Designing a minibinder against a PBP domain-containing protein from Pseudomonadota

This site poses a problem of mixed chemistry. Its helices and loops set nonpolar side chains beside positively charged lysines and arginines, and a binder has to cover the former without stranding the polar groups it takes out of water. Every structure here is computed, and every binding outcome is inferred from those structures rather than measured.

The target, a PBP domain-containing protein or one domain of it, has this sequence: MRIFLTFWVFFTLAFADSAFARTVYVIANPSIQVSKLTQDELEKIYLLRQPYWPDGRAIVPVNREASSDLREFFSNLVLKQSMRSLSNYWDQMHFRGKSPPVVQGSNESVIAFVRKIPGAIGYVEELANLDGVKVMAELP

The starting binder, with 80 residues in three helices, is: EEEEEEEEEEQFLEQAKSVAQFVLSEYRENNGSGDGVIDFFEIYDLAKDFISPDASDEERQRLLVAILRIVAQILEEEQQ

A model of the two together, with the target as the first chain:
């Protein structure tokens, strides 16, 4: 009679959905009377196809800097375009007198700009110190 | 119609105005309010960080000129 000793260590792989669910917060100046934005609306805003809030105030979109992983994430998800494709888009818009969205190089500087500028919208990946801005979307 | 061209120009100017307002706010944090001499070199330094490094030199110059012009206009209006 033979007995096999089976030592089986079950590692519970907590597959936390922690491919680290990235949460990106779209923020806007608190004076803006829109509570939520869809990805379709964000696309139109950042491609300058929707230039005004419903109350007639000009929209001022803020991008992160060109080397930002956050900007690449936002562009792929919301704009569905590569950074190279967007560069070509902005070259064409230049001849129409449009300027690409201005840039800021940190979450803190985006928050500061959005807090102060009445038509501003931006995106950040930190929730800290969001007093004085309105969260319009959580992405994805 | 001519409305599309006006909206495009207005959108550009509203971006430039927004940067100008923010830059002037930062300038005043650095220098205090109300002195009679404006250092536009410092205003230029603050403004250039808003401009995408991937933009052409022409696009950067156009936006920078617009920002500086608007800062001057804001300062004139505030002296009323």
């Amino acid at each position: 009679m033979r007995i096999f000793l089976t030592f089986w260590v079950f590692f519970t792989l907590a597959f936390a959905d922690s491919a680290f669910a990235r949460t990106v917060y779209v923020i806007a100046n608190p004076s803006i009377q829109v509570s939520k934005l869809t990805q379709d609306e964000l696309e139109k805003i950042y491609l300058l196809r929707q230039p005004y809030w419903p109350d007639g105030r000009a929209i001022v979109p803020v991008n992160r800097e060109a080397s930002s992983d956050l900007r690449e994430f936002f562009s792929n998800l919301v704009l569905k375009q590569s950074m190279r494709s967007l560069s070509n888009y902005w070259d064409q818009m230049h001849f129409r007198g449009k300027s690409p969205p201005v840039v800021q190089g940190s979450n803190e500087s985006v928050i500061a700009f959005v807090r102060k500028i009445p038509g501003a919208i931006g995106y950040v990946e930190e929730l800290a110190n969001l007093d004085g801005v309105k969260v319009m979307a959580e992405l994805p | 119609e001519e409305e599309e061209e006006e909206e495009e120009e207005e959108q550009f100017l509203e971006q430039a105005k927004s940067v100008a307002q923010f830059v002037l706010s930062e300038y005043r944090e650095n220098n205090g309010s109300g002195d009679g001499v404006i250092d536009f070199f410092e205003i230029y330094d603050l403004a250039k960080d808003f401009i995408s490094p991937d933009a052409s030199d022409e696009e950067r110059q156009r936006l920078l000129v617009a920002i500086l012009r608007i800062v001057a206009q804001i300062l004139e209006e505030e002296q009323q």

Each round makes one substitution in the current lead, which is initially the starting design.

Round 1 changes the binder's aspartate 54 to proline. This loop residue has no consistent target contact in the starting model. Is the variant predicted to bind more tightly than the current lead?

Prediction: No; binding is much weaker. The variant cannot be placed reliably on the target. Contacts do not explain this, but proline removes a charge and restricts the backbone, and either could matter to the loop.

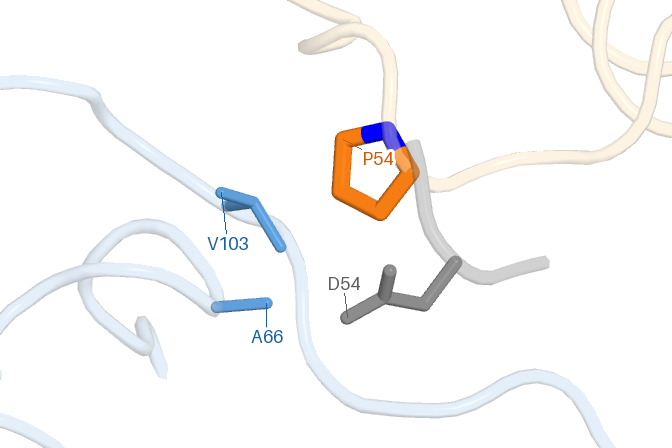
Aspartate 54 to proline near target Ala66 and Val103, with the old side chain gray, the new one orange and target residues blue. Throughout, dashed lines are the polar contacts of just the one model drawn; the description keeps to bonds found in a majority of the models.

Round 2 changes serine 18 to asparagine in the binder's first helix, where the serine rests against target Val60. Does this reduce predicted binding?

Prediction: Yes, it reduces it, and the modelled arrangement becomes uncertain. A larger polar amide probably fits poorly against the nonpolar valine.

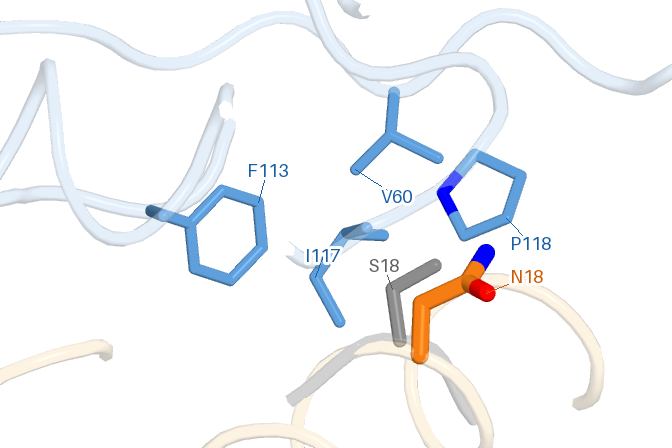
Serine 18 to asparagine, with target Val60, Phe113 and Ile117.

Round 3 changes leucine 63 to alanine in the binder's third helix. The leucine only grazes target Val102. Does this push predicted affinity up or down?

Prediction: Down, with no trustworthy model of the complex. So light a contact hardly accounts for the loss; the leucine may instead help hold the binder's helices together.

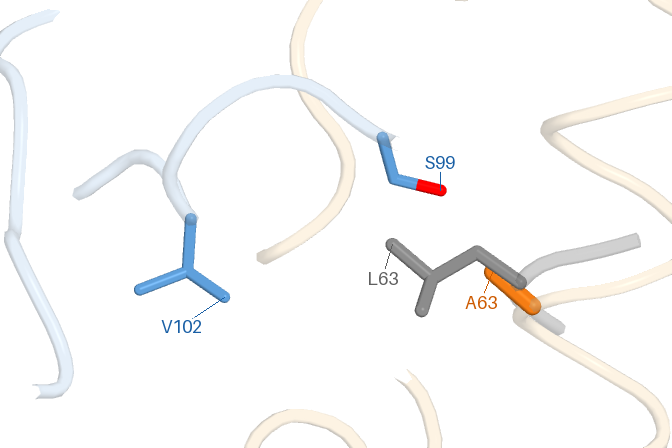
Leucine 63 to alanine, with target Ser99 and Val102.

Round 4 changes phenylalanine 50 to tyrosine in the binder's second helix. The ring lies against target Val102, Gln104 and Phe113, while the backbone hydrogen-bonds to that of target Val103. What does the substitution do to predicted affinity?

Prediction: It lowers it sharply, and no dependable binding position emerges. Tyrosine adds only a hydroxyl, which suggests that this largely nonpolar spot has no room or no hydrogen-bond partner for one.

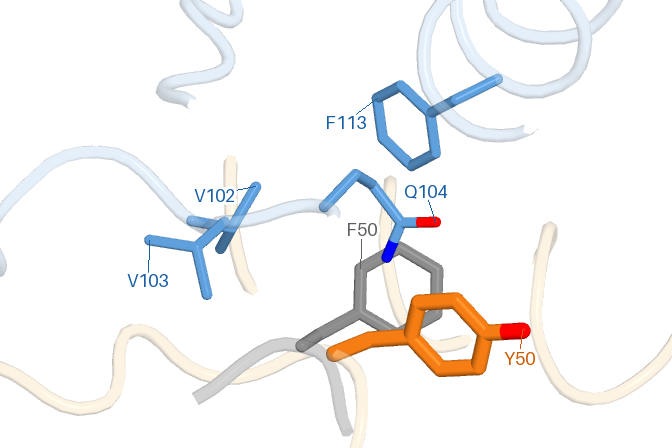
Phenylalanine 50 to tyrosine, overlaid on the earlier pose, with target Val102, Val103, Gln104 and Phe113.

Round 5 changes serine 25 to glutamate in the binder's first helix. The serine hydrogen-bonds to target Lys116. Is predicted binding tighter, looser or the same?

Prediction: Looser, and the binder's placement is in doubt. An acid near a lysine looks attractive, but the binder's Glu26 already forms a salt bridge there. Another long, charged side chain may crowd that pairing while giving up the serine's bond.

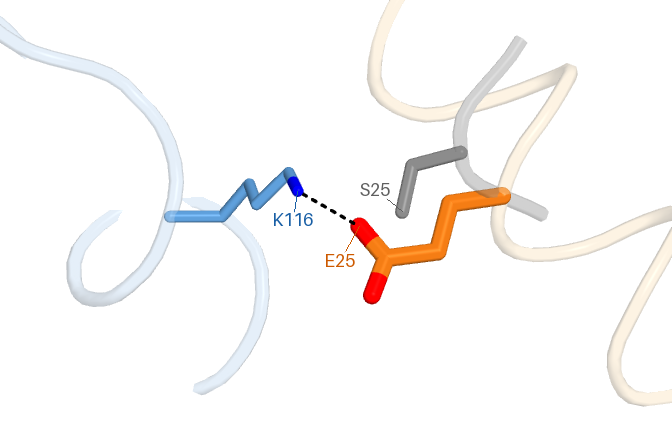
Serine 25 to glutamate, with target Lys116.

Round 6 changes the binder's serine 18 to phenylalanine, again at the contact with target Val60. Is this variant predicted to bind more tightly than the current lead?

Prediction: No; binding is far weaker, and the complex cannot be modelled with confidence. Both a polar and a nonpolar replacement lose ground, the larger one more, so limited space is the likely explanation.

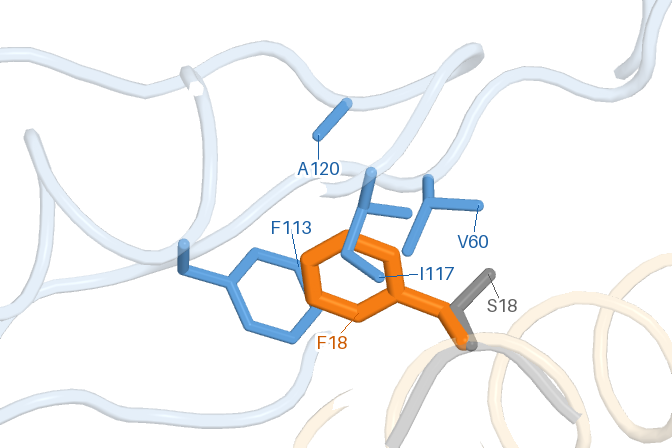
Serine 18 to phenylalanine, overlaid on the earlier pose, with target Val60, Phe113 and Ile117.

Round 7 changes glutamate 8 to asparagine in the binder's first helix, where the glutamate leans on target Lys98. Does this reduce predicted binding?

Prediction: No, it increases it greatly, and the variant becomes the current lead. Asn8 hydrogen-bonds to the target's Arg96 backbone and to Lys98, and nestles against Gly97 and Lys98. Elsewhere, binder Ser18 gains contact with target Ile117, while binder Glu58 leaves target His94. A short amide that both donates and accepts hydrogen bonds probably matches this stretch of the target better than a long acid.

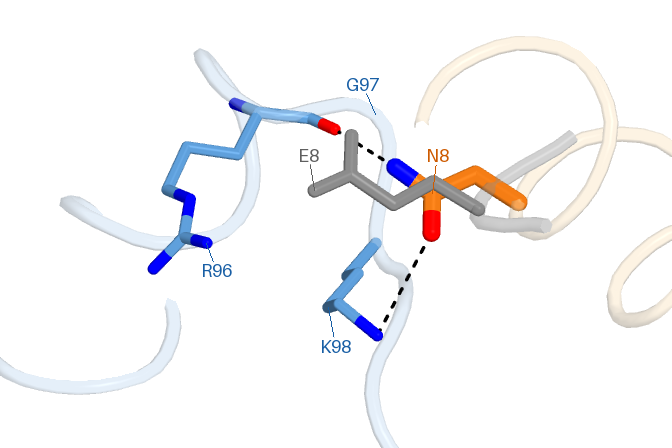
Glutamate 8 to asparagine, with target Arg96, Gly97 and Lys98.

Round 8 changes glutamate 14 to alanine in the binder's first helix. The glutamate sits against target Ala58. Does this push predicted affinity up or down?

Prediction: Up, and this variant, which also carries Asn8, becomes the current lead. Ala14 just brushes target Ala58 and Val60. Binder Gln11 shifts from target Leu48 to Pro51, and binder Glu10 loses its packing against target Tyr52. Alanine favors helices, and its small size may let this helix settle closer to the nonpolar surface.

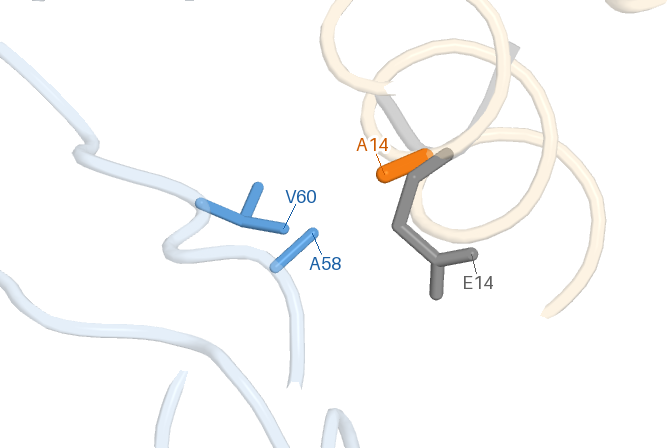
Glutamate 14 to alanine, with target Ala58 and Val60.

Round 9 changes glutamate 4 to aspartate near the binder's N-terminus, where the glutamate forms a salt bridge with target Arg96. What does this do to predicted affinity?

Prediction: It leaves it about unchanged, and the current lead stays. The shorter Asp4 makes no lasting target contact, so the bridge probably contributes little, as is common for pairs exposed to water.

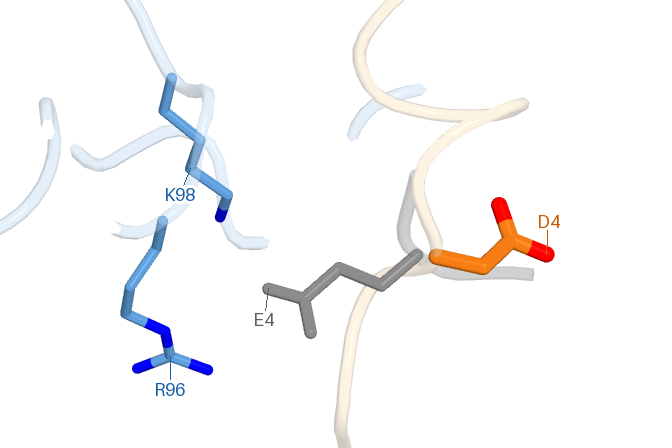
Glutamate 4 to aspartate, with target Arg96 and Lys98.

Round 10 changes glutamine 15 to tryptophan in the binder's first helix. The glutamine hydrogen-bonds to the backbone of target Val102. Is predicted binding tighter, looser or the same?

Prediction: Looser. Trp15 spreads over target Leu48, Val60, Pro61, Pro100 and Pro101 and hydrogen-bonds to the target's Ile59 backbone. However, the Val102 bond disappears, as does the packing of binder Asn8 and Gln11 against target Lys98 and Pro51. The broader contact apparently fails to repay what it displaces.

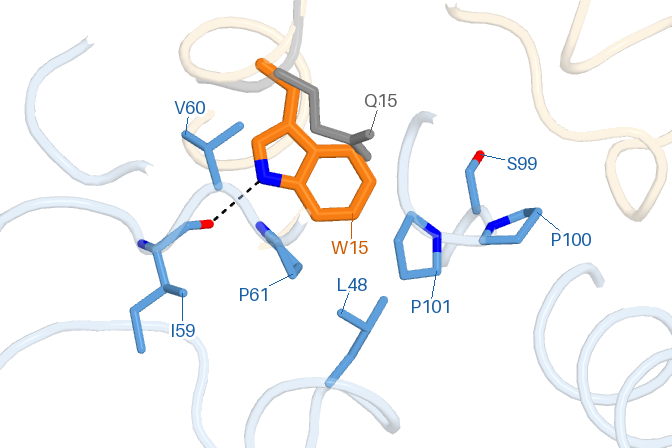
Glutamine 15 to tryptophan, with target Leu48, Ile59, Val60, Pro61, Pro100 and Pro101.

Round 11 changes the binder's glutamine 15 to tyrosine, at the same bond to target Val102. Is this variant predicted to bind more tightly than the current lead?

Prediction: No; binding is much weaker, with no reliable bound arrangement. Tyrosine is smaller than tryptophan, so bulk alone is not the explanation. Probably neither ring can reproduce the glutamine's bond, and tryptophan partly compensates with other contacts.

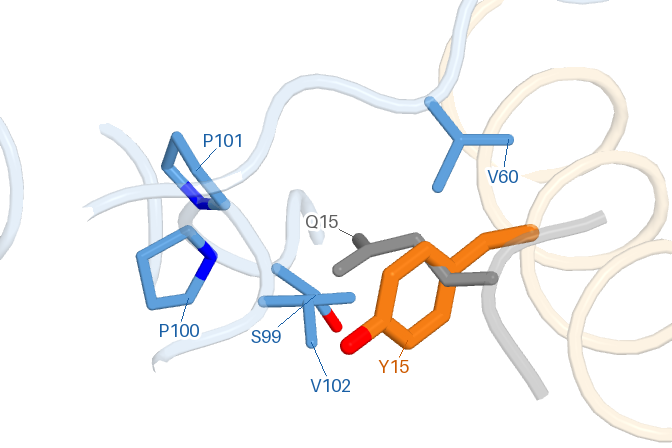
Glutamine 15 to tyrosine, with target Val60, Pro100, Pro101 and Val102.

Round 12 changes alanine 55 to lysine in the binder's loop, where the alanine touches target Pro100. Does this reduce predicted binding?

Prediction: Yes, it reduces it greatly. Lys55 still meets Pro100, but the binder's first helix rearranges its contacts: Gln15 switches its bond from the target's Val102 backbone to that of Pro100, Gln11 moves from target Pro51 to Leu48, and Glu7 leaves target Tyr52. A long positive side chain may be disruptive on a surface already bearing positive charges.

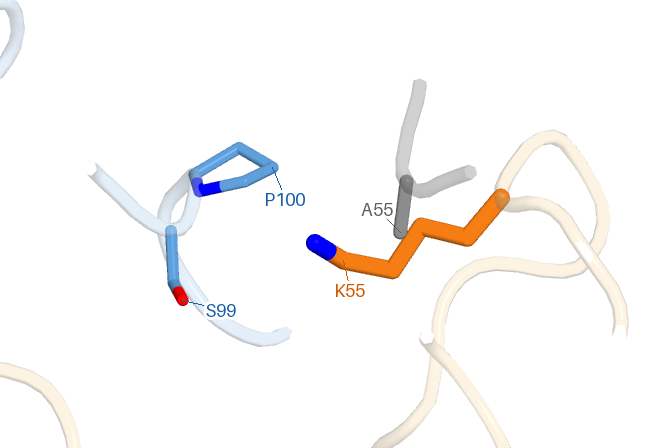
Alanine 55 to lysine, with target Ser99 and Pro100.

Round 13 changes aspartate 49 to leucine in the binder's second helix. The aspartate makes only glancing contact with target Val103 and Gln104. Does this push predicted affinity up or down?

Prediction: Neither direction, it seems, so the current lead is kept. Leu49 skims the same residues. The position is probably too peripheral for its chemistry to matter much.

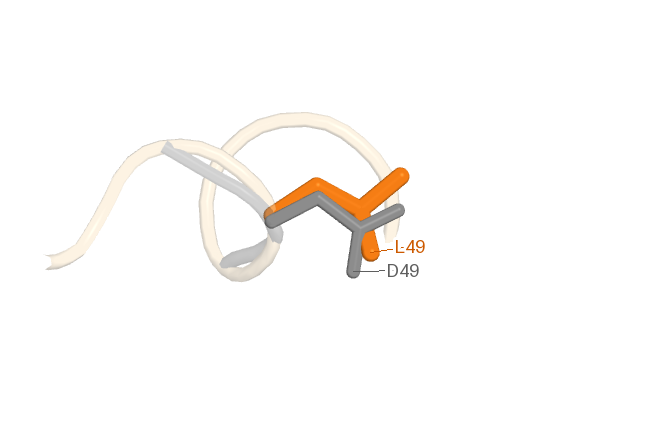
Aspartate 49 to leucine, with no target residue close enough to be drawn.

Round 14 changes serine 52 to lysine in the binder's loop, where the serine lies against target Pro100. What does this do to predicted affinity?

Prediction: It lowers it steeply, and the model no longer settles on a credible complex. Lysine may be too long for this approach to the proline, and the target's Arg71 could repel its charge.

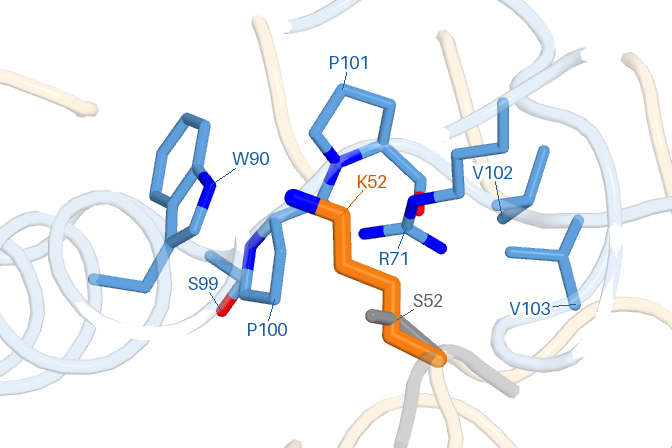
Serine 52 to lysine, overlaid on the earlier pose, with target Arg71, Trp90 and Pro100.

Round 15 changes the binder's aspartate 54 to valine. In the current lead, unlike the starting model, this aspartate forms a salt bridge with target Arg71 and touches target Trp90 and Pro100. Is predicted binding tighter, looser or the same?

Prediction: Much looser. Val54 keeps the Trp90 and Pro100 contacts but cannot form the bridge. Binder Gln11, Ser18 and Ala55 also lose their contacts with target Pro51, Ile117 and Pro100, respectively. Together with the proline result, this suggests that aspartate matters both for its charge and for the loop shape it supports.

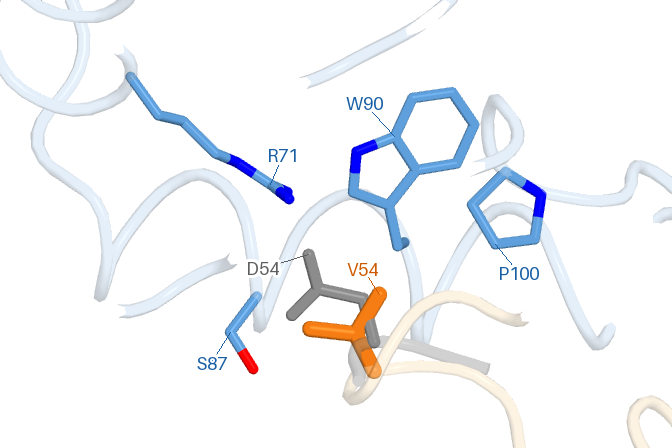
Aspartate 54 to valine, with target Arg71, Trp90 and Pro100.

Round 16 changes the binder's asparagine 8 to phenylalanine. The asparagine lies against target Gly97 and hydrogen-bonds to target Lys98 and the Arg96 backbone. Is this variant predicted to bind more tightly than the current lead?

Prediction: No; binding is weaker. Phe8 rests on Arg96 and Lys98 without those bonds, and binder Glu59 loses contact with target Ser99. Since glutamate also trails asparagine, well-placed hydrogen bonds seem to count for more here than charge or bulk.

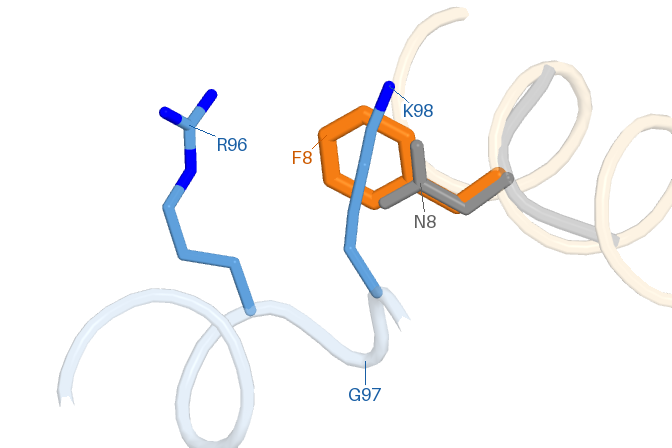
Asparagine 8 to phenylalanine, with target Arg96, Gly97 and Lys98.

Round 17 changes phenylalanine 22 to isoleucine in the binder's first helix. The ring covers target Ala112, Phe113, Lys116 and Ile117. Does this reduce predicted binding?

Prediction: Yes, it reduces it severely, leaving the binder's position unresolved. Isoleucine is also nonpolar, but it probably lacks the reach and flat face needed to span this part of the target's helix.

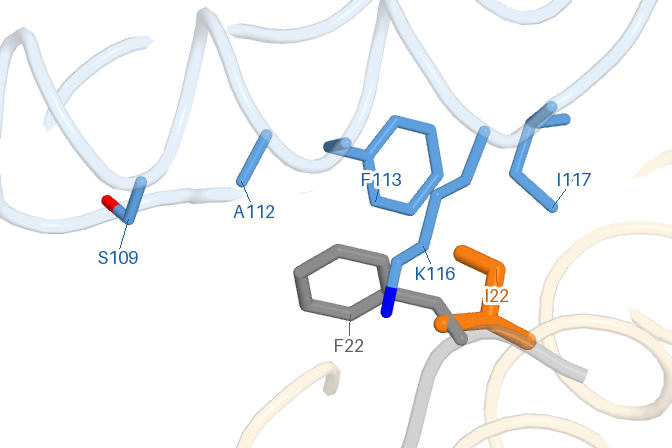
Phenylalanine 22 to isoleucine, with target Ala112, Phe113, Lys116 and Ile117.

Round 18 changes the binder's alanine 14 to leucine, where the alanine lightly touches target Ala58 and Val60. Does this push predicted affinity up or down?

Prediction: Down. Leu14 presses against Ala58, but binder Glu7 and Ser18 lose contact with target Pro51 and Ile117, and binder Glu10 loses its hydrogen bond to target Tyr52. Alanine beats both glutamate and leucine, which points to small size as its advantage.

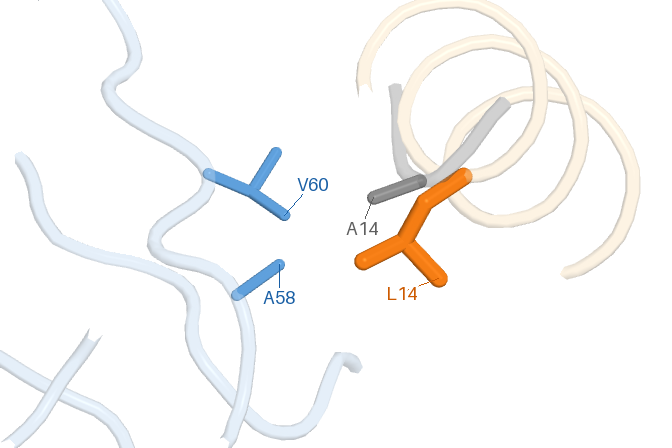
Alanine 14 to leucine, with target Ala58 and Val60.

Round 19 changes the binder's phenylalanine 22 to valine, again over target Ala112, Phe113, Lys116 and Ile117. What does this do to predicted affinity?

Prediction: It lowers it greatly. Val22 reaches only Phe113 and Ile117. Binder Ser18 moves from target Val60 to Phe113 and binder Gln21 meets Ile117, while binder Ser25 loses its bond to Lys116, among other shifts. As with isoleucine, a smaller branched side chain seems unable to replace the ring.

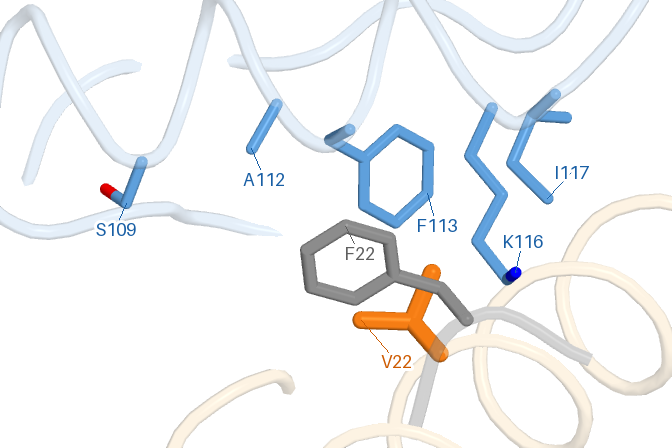
Phenylalanine 22 to valine, with target Ala112, Phe113, Lys116 and Ile117.

The best design is the lead from round 8, carrying glutamate 8 to asparagine and glutamate 14 to alanine. It is predicted to bind far better than the start, with a confidently modelled interface. Its sequence is: EEEEEEENEEQFLAQAKSVAQFVLSEYRENNGSGDGVIDFFEIYDLAKDFISPDASDEERQRLLVAILRIVAQILEEEQQ

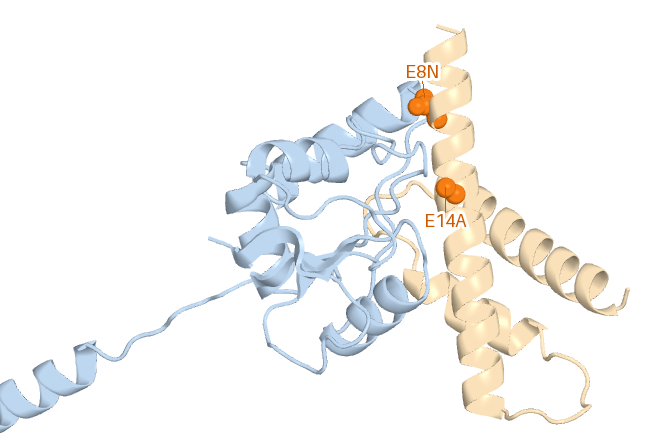
The whole final complex, with the target pale blue, the binder pale orange and the side chains that differ from the start as orange spheres.

For this target, the predictions favor a binder with two phenylalanine anchors: Phe22 across the target helix from Ala112 to Ile117, and Phe50 against target Val102, Gln104 and Phe113. They also favor precisely placed polar groups, with binder Asn8 bonding to the target's Arg96 backbone and Lys98, Gln15 to the target's Val102 backbone, Ser25 to target Lys116, and Asp54 to target Arg71. Small side chains are preferred at binder positions 14 and 18, facing target Ala58 and Val60, and at 52 and 55, beside target Pro100. Leu63 is worth keeping, possibly for the binder's own fold, while positions 4 and 49 tolerate the substitutions tried.

The predictions argue against shrinking the anchor at binder position 22, adding a hydroxyl at 50, putting lysine in the loop beside target Pro100, or trading the hydrogen-bonding amides for aromatic rings. A substitution that adds contact at one position can cost more across the rest of the interface.